User: The target is the tetrapyrrole biosynthesis glutamyl-tRNA reductase dimerisation domain-containing protein from Cyanophyceae.

Target sequence: MDDLKAVVAQNQESRRRIAQEAEGLLEEESEAFDVWLRSLETVTTISCLRDKIETIREQELEKALSRLGSEFAEKHQEVIEALTRGIVNKILHDPMVQLRAQQDVEARRRCMQTLQMLFNLDVEELFS

Starting nanobody, numbered sequentially: EVQLVESGGGLVQAGGSLRLSCVASGITYGIDAMAWYRQPPGNERDWVATIIFDNTRYADSVKGRFTVSRDNAKNTLYLQMNSLEPEDTATYYCWDLIANIWGQGTLVTVSS

Folding the sequences together gives this model.
Amino acid sequence: MDDLKAVVAQNQESRRRIAQEAEGLLEEESEAFDVWLRSLETVTTISCLRDKIETIREQELEKALSRLGSEFAEKHQEVIEALTRGIVNKILHDPMVQLRAQQDVEARRRCMQTLQMLFNLDVEELFS
Amino acid sequence: EVQLVESGGGLVQAGGSLRLSCVASGITYGIDAMAWYRQPPGNERDWVATIIFDNTRYADSVKGRFTVSRDNAKNTLYLQMNSLEPEDTATYYCWDLIANIWGQGTLVTVSS
Repeated sequence: MDDLKAVVAQNQESRRRIAQEAEGLLEEESEAFDVWLRSLETVTTISCLRDKIETIREQELEKALSRLGSEFAEKHQEVIEALTRGIVNKILHDPMVQLRAQQDVEARRRCMQTLQMLFNLDVEELFS
Repeated sequence: EVQLVESGGGLVQAGGSLRLSCVASGITYGIDAMAWYRQPPGNERDWVATIIFDNTRYADSVKGRFTVSRDNAKNTLYLQMNSLEPEDTATYYCWDLIANIWGQGTLVTVSS
């Protein structure tokens, strides 16, 4: 009787410890998963910003080339295109350096939300 | 224009090591969000590892054996592959998550 109760109690304590450890591991995985999801949100926002800017660059380039006429456009298209890419690259350089240097995930996330608002980005929700 | 070029593949014996490189050109935003995939002969492309800023994730089949890293100064992504197994035989591709572009791949063959 007492030996059986002792074995049962020891077994229950071991199961309780295992459950407690499993709860801790699940909590760590949930926090790591949330950090990962926020990183994916950052990727999505930057990709959306890049696509919007590239669309504008292409549209303005096409307008400029059309106004210049086909002979001038064919002769100088590469130089004009390089100008438009150079402008975009210089504007985006400092923001991207600052975002890369930001190690605080929450601060980076707030920056992404601000970018979405300021540039009217239609970012698809990854986490709904 | 963004381009990715993988290199470092080859023939290696089981238990050996290889280091793959993926050089990015034309990128103004850096290589902050990159992934490695592999396609075994006659199979679909499988995820291997992802690095986004300082966060890394690995497929269970390579965890502990493979390490992803990058050198932003050189715009180069690396995959260090240790303790290679014949099942690791595949064409390895890098993928830029932001630009949504793939490299052309580098073949890794692991012999018994």

Advisor: The structures and the effects of each change are computed predictions, not measurements.

User: What does G30K+F53Y+D54L do to the nanobody?

Advisor: Predicted affinity falls sharply, so the starting design remains the current lead. Originally, F53 in CDR2 rests against the target's T42, R100 and R108, while G30 and D54 only graze the target. The mutant cannot be placed reliably, and no single change can be blamed.

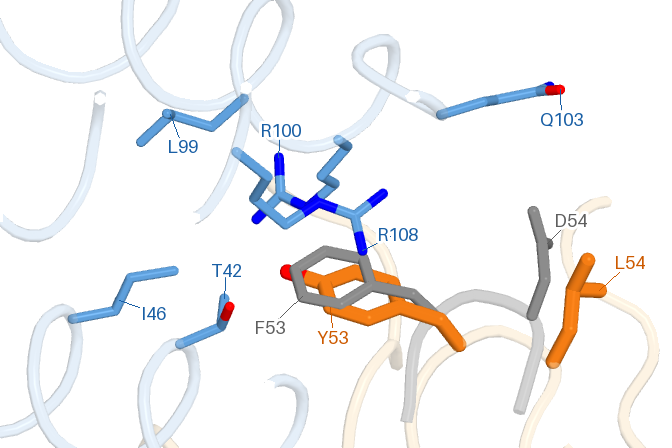
F53Y and D54L near target T42, R100, Q103 and R108, with old side chains gray, new ones orange and target residues blue. Dashes in these pictures mark polar contacts in a single prediction; some don't hold up in repeat predictions, and the text doesn't count them.

User: What about Y29L+A99V+N100K?

Advisor: This gives a large rise in predicted affinity and becomes the current lead. In CDR1, L29 keeps the tyrosine's contacts with target R50 and M96 and adds L92, though the backbone hydrogen bond to R100 goes. In CDR3, V99 sits more fully against target R50, and K100 brushes S47. The pose shifts, and binder F53 reaches target I46. Better hydrophobic packing may explain the gain, but the changes share the credit.

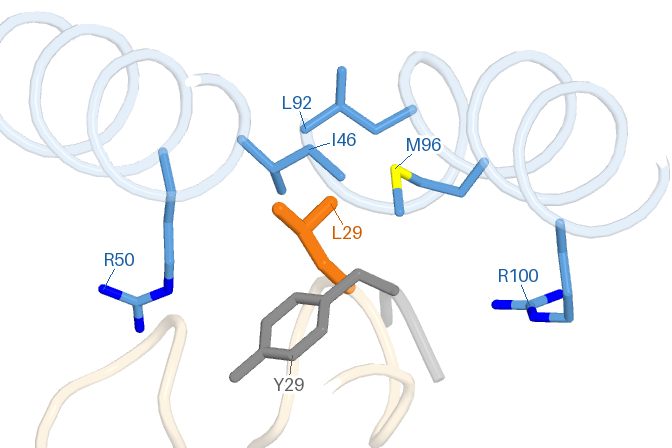
Y29L with target R50, L92, M96 and R100.

User: And I52Y?

Advisor: Predicted affinity falls steeply. I52 in CDR2 nestles among the target's helical residues W36, S39, L40 and V43. With tyrosine, no dependable binding arrangement emerges, perhaps because the ring is too bulky for that spot.

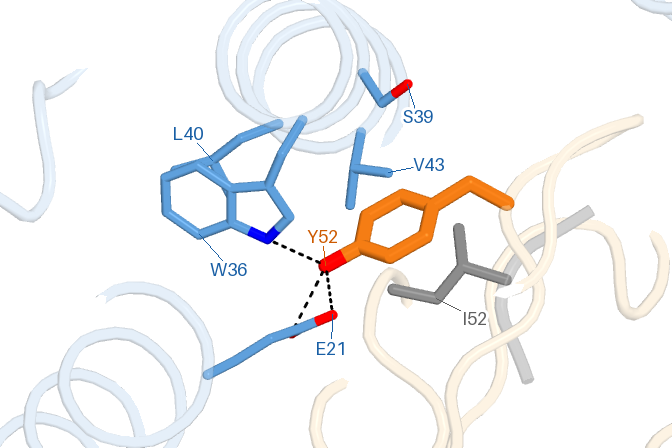
I52Y beside target W36, S39, L40 and V43.

User: How does T28A+L97I+I98L fare?

Advisor: Its predicted affinity falls far below the current lead's. Before the changes, T28 touches target N89, L97 meets V43, and I98 lies against I46 and S47, its backbone hydrogen-bonding to S47. The mutant's position is uncertain. Swapping leucine and isoleucine moves a side-chain branch, which could spoil a close fit, but T28A may matter too.

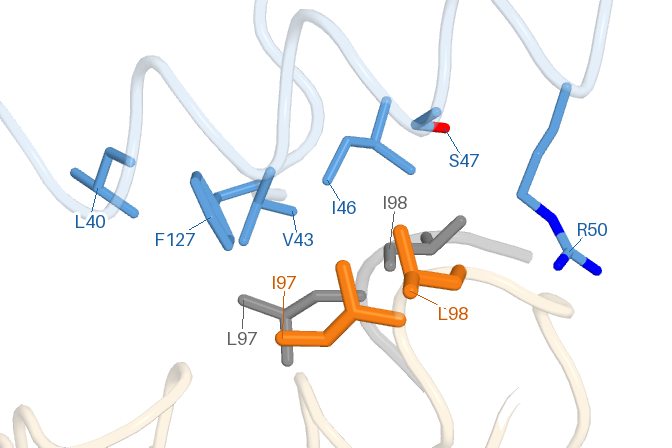
I98L and L97I near target V43, I46 and S47.

User: What happens with F53Y alone?

Advisor: Predicted affinity rises, making this the current lead. The ring stays against target T42, R100 and R108 but leaves I46. A hydroxyl may suit these polar neighbours, although no new hydrogen bond appears, so the contacts do not really explain the gain.

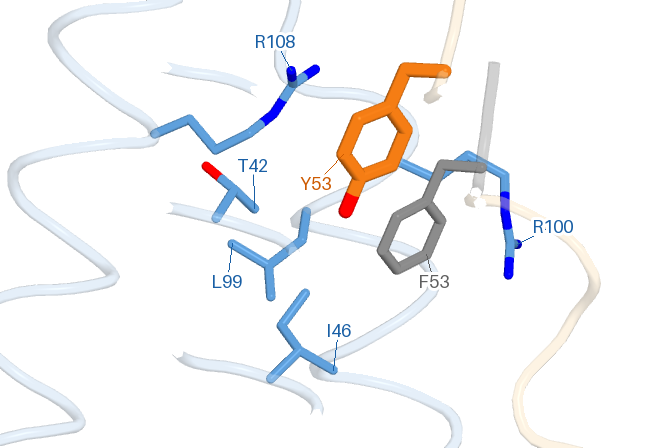
F53Y among target T42, I46, R100 and R108.

User: What about T56I?

Advisor: Predicted affinity holds about level, and the current lead stays. T56 in CDR2 only skims target W36, and isoleucine makes no lasting contact, so the extra hydrophobic surface seems to go unused.

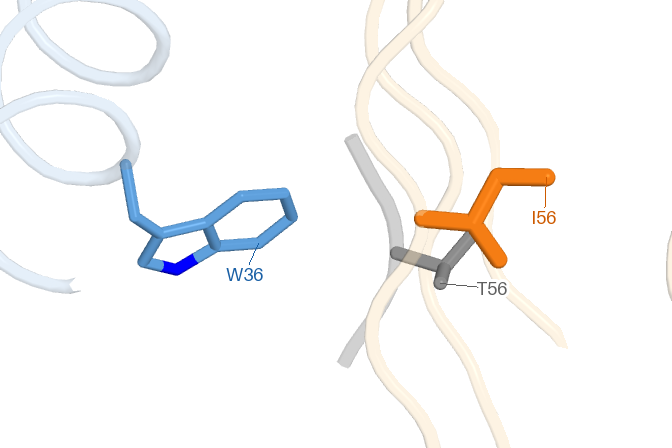
T56I near target W36.

User: And D32I+W95L+V99F?

Advisor: Here predicted affinity falls. I32 in CDR1 still touches target R100 but cannot form the aspartate's salt bridge. Binder position 95 stays off the interface, and F99 lies against target R50 as valine does. Binder Y53 and I98 gain hydrogen bonds, while L29 loses target R50 and L97 loses V43. The missing charge pair is a plausible cause, though not an isolated one.

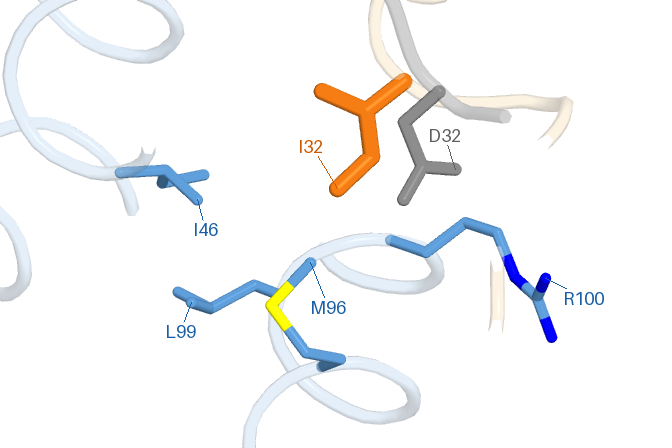
D32I with target I46, M96, L99 and R100.

User: What does Y53R do?

Advisor: It brings a steep fall in predicted affinity. Arginine hydrogen-bonds to the backbone of target R100 and Q102, but gives up the ring's packing on T42 and R100. It also puts a positive charge close to target R108, and that repulsion probably adds to the cost.

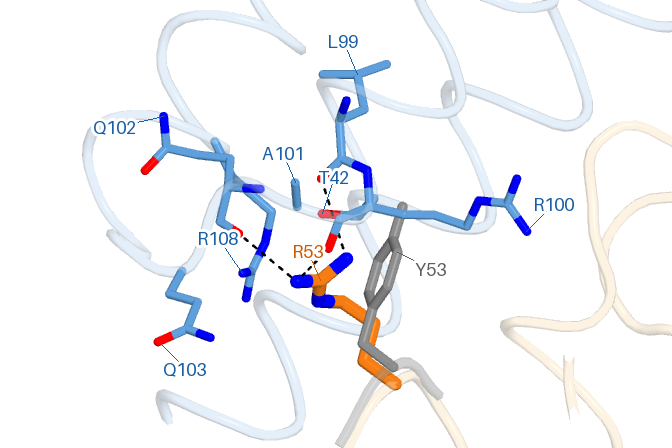
Y53R near target T42, R100, Q102 and R108.

User: How about Y53L+R57F+V99R?

Advisor: Predicted affinity falls as the pose shifts. L53 leaves target R100 and R108 for V43 and I46, keeping T42. F57 adds target L25 and V35 to its W36 contact, while R99 abandons target R50, perhaps repelled by its charge. Binder D32 pairs with target R50 and loses its packing on R100, and L29 loses L92. The new contacts apparently do not repay those lost.

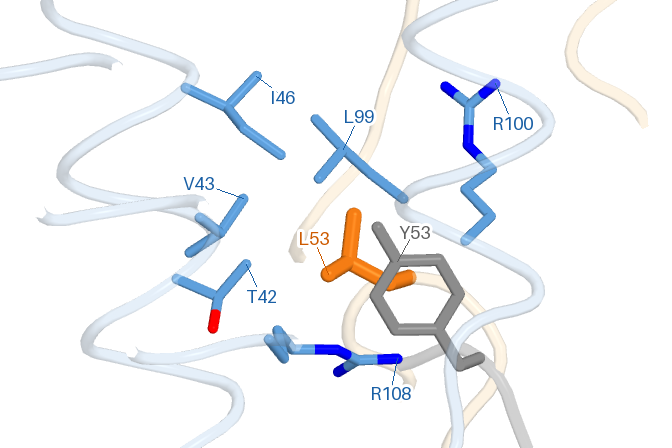
Y53L with target T42, V43, I46, R100 and R108.

User: What comes of L29Y+Y53F+V99F?

Advisor: A fall in predicted affinity. Y29 trades target R50 for H93 and regains the backbone hydrogen bond to R100, while F53 and F99 keep their predecessors' partners. The contacts offer little explanation, but Y53F undoes a change that helps on its own.

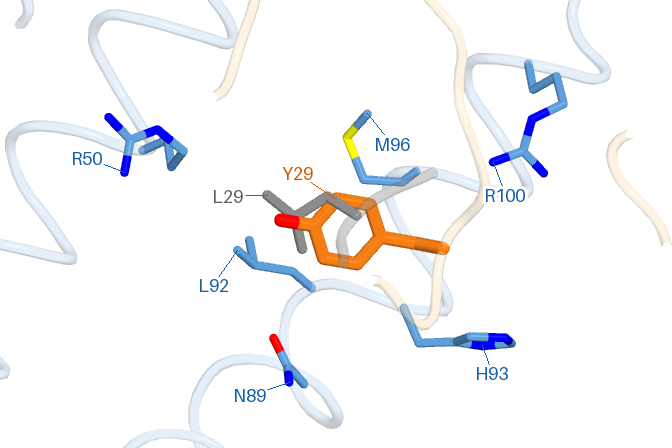
L29Y beside target R50, L92, H93, M96 and R100.

User: And L97W?

Advisor: Predicted affinity falls with this change. Tryptophan keeps the leucine's contact with target V43 and extends to R17, I18 and E21, while binder T28 gains a hydrogen bond to target N89. The contacts leave the drop unexplained, though the large ring may sit poorly beside charged side chains.

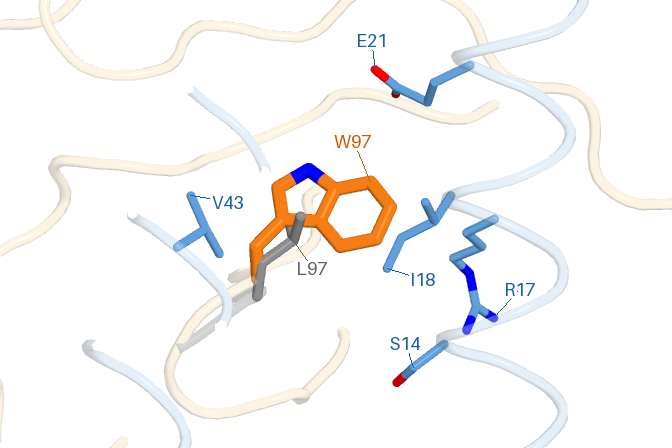
L97W with target R17, I18, E21 and V43.

User: What about D32Y?

Advisor: The mutant's predicted affinity falls. Tyrosine touches target T42, I46 and R100, and binder Y53 gains a hydrogen bond to the backbone of target L99. However, the salt bridge to R100 disappears and binder L29 slips off target L92. As with the mutant containing D32I, this suggests the negative charge is worth keeping.

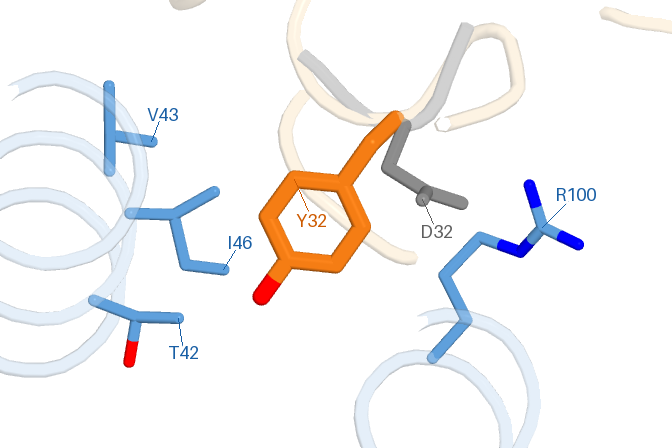
D32Y near target T42, I46 and R100.

User: How does I52G fare?

Advisor: Predicted affinity falls a long way. Glycine has no side chain to fill the space among target W36, S39, L40 and V43. The nanobody shifts, gaining polar contacts with target R108, but its A33 loses V43, Y53 loses R100 and N55 loses W36. Together with I52Y, this points to a site that needs a medium-sized hydrophobic group.

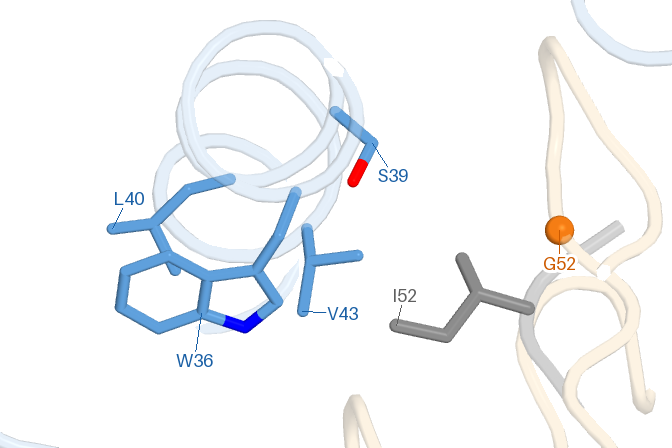
I52G with target W36, S39, L40 and V43.

User: And Y53R+N55Q+R57L?

Advisor: There is a sharp fall in predicted affinity. In the current lead, N55 and R57 both lean on target W36, and N55 hydrogen-bonds to S39. The mutant has no trustworthy placement. Y53R is very costly by itself and could account for this, leaving the other changes hard to judge.

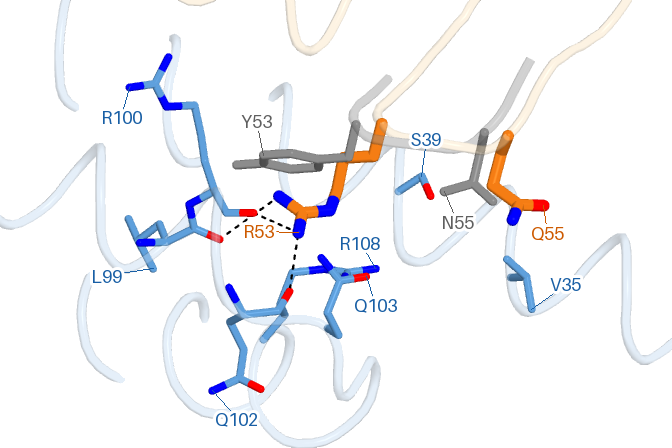
Y53R and N55Q near target V35, S39, R100 and R108.

User: What does K100I do?

Advisor: Predicted affinity falls markedly. In the current lead's structure, K100 in CDR3 forms a salt bridge with target D51. Isoleucine cannot make that pair and touches target N11 instead, so the positive charge appears to matter here.

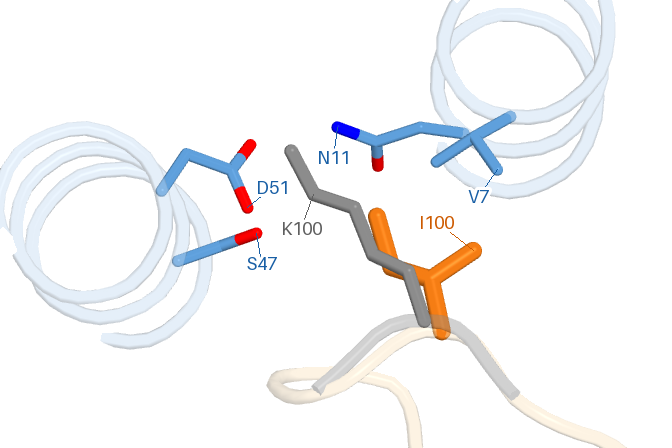
K100I with target N11, S47 and D51.

User: What about T50S+N55R+V99T?

Advisor: The combination makes predicted affinity fall. Binder S50 still meets target W36. R55 keeps W36 and adds V35 but loses the hydrogen bond to S39, and the more polar T99 scarcely reaches target R50. Binder T28 gains a hydrogen bond to N89. Either loss could contribute, and this mutant cannot separate them.

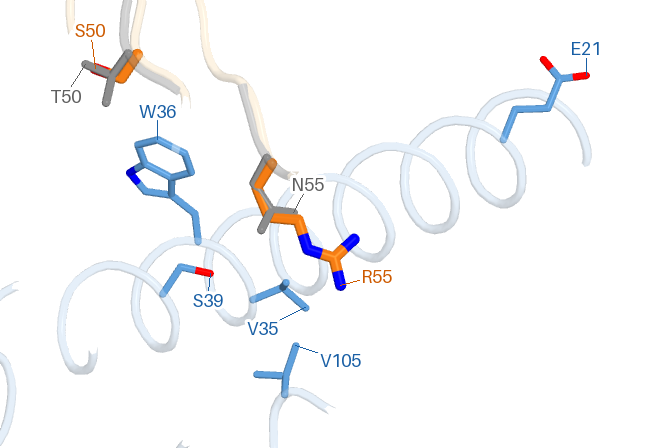
N55R and T50S near target V35, W36 and S39.

User: And G30W+D54S+N55L?

Advisor: Predicted affinity rises, and this becomes the current lead. Where glycine only grazes target R100, W30 in CDR1 spreads over I46, R50, L92 and M96. L55 gives up the hydrogen bond to target S39 but lies against V35 and W36, and S54 just brushes Q103. Binder L29 exchanges target R50 for N89, and framework N72 meets R100. Covering more hydrophobic surface is a likely benefit, though no change is tested alone.

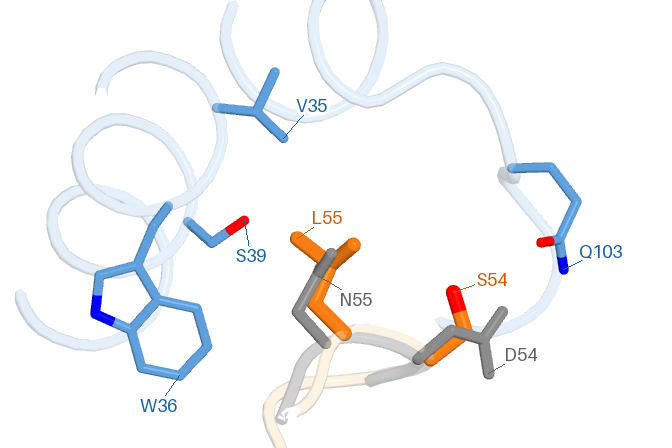
N55L and D54S with target V35, W36, S39 and Q103.

User: How about W30Y+Y53F+L55F?

Advisor: Predicted affinity falls substantially. Y30 keeps target M96 and hydrogen-bonds to H93, but leaves I46, R50 and L92. F53 retains target R100 and R108 and adds T42, while F55 keeps W36 but loses V35. The pose shifts, and binder L29 comes away from target N89, L92 and M96. The loss of CDR1 packing may be the main cost, although the other changes could contribute.

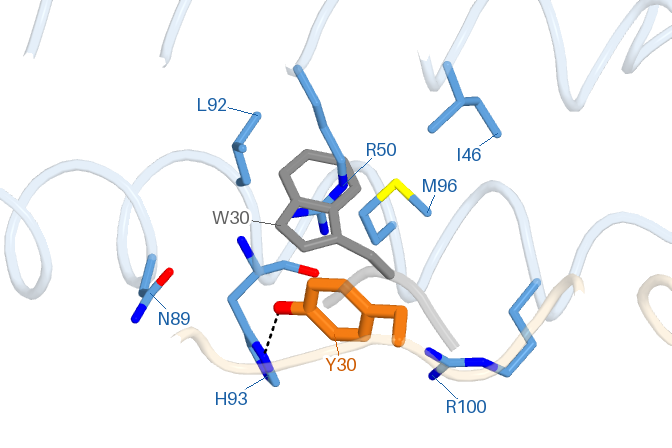
W30Y near target I46, R50, L92, H93 and M96.

User: What happens with I52Q+Y53Q+S54T?

Advisor: Predicted affinity falls heavily, and the complex cannot be modelled with confidence. Polar glutamines replace both the isoleucine among target W36, L40 and V43 and the ring against R100 and R108. Either could be damaging, judging by the single changes at those positions. S54 has little contact to lose.

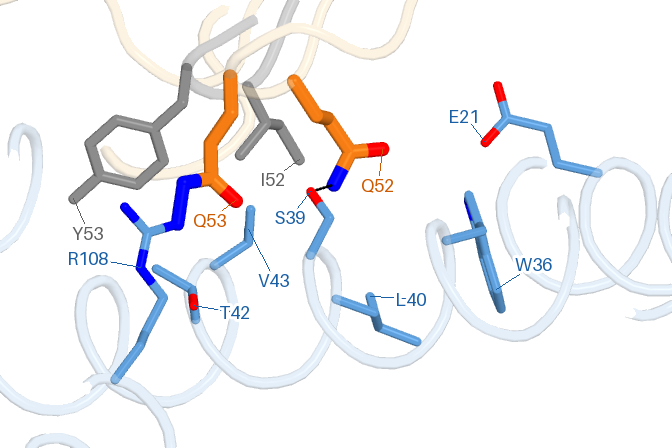
I52Q and Y53Q with target W36, L40, V43 and R108.

User: Which design is best overall?

Advisor: The current lead, carrying Y29L+G30W+F53Y+D54S+N55L+A99V+N100K. Its predicted affinity is far above the starting design's, and its interface is modelled with confidence.

Its sequence is: EVQLVESGGGLVQAGGSLRLSCVASGITLWIDAMAWYRQPPGNERDWVATIIYSLTRYADSVKGRFTVSRDNAKNTLYLQMNSLEPEDTATYYCWDLIVKIWGQGTLVTVSS

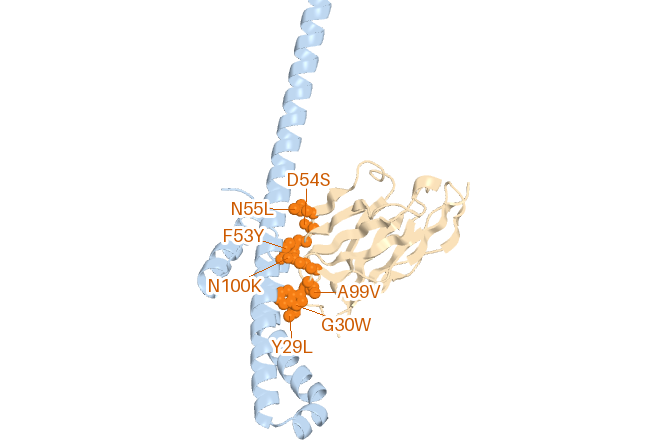
The final complex, with the target pale blue, the binder pale orange and side chains that differ from the start as orange spheres.

User: What does this target want from a binder?

Advisor: The predictions favor well-fitted hydrophobic side chains along its helices, supported by complementary charges. In CDR1, that means leucine at 29 and tryptophan at 30 over target L92 and M96. In CDR2, it means isoleucine at 52 against W36, L40 and V43, leucine at 55 against V35 and W36, and tyrosine at 53 against R100 and R108. In CDR3, L97, I98 and V99 follow target V43, I46, S47 and R50. Binder D32 should stay acidic for target R100, and binder K100 basic for D51. Support is most direct at positions 32, 52, 53, 97 and 100, each of which is changed alone. The other preferences rest on combined changes.

The predictions disfavor removing either charge, placing arginine at 53 beside target R108, shrinking or enlarging I52, and putting tryptophan at 97. Touching more target residues does not by itself raise predicted affinity, particularly when it costs a salt bridge or disturbs the packing nearby.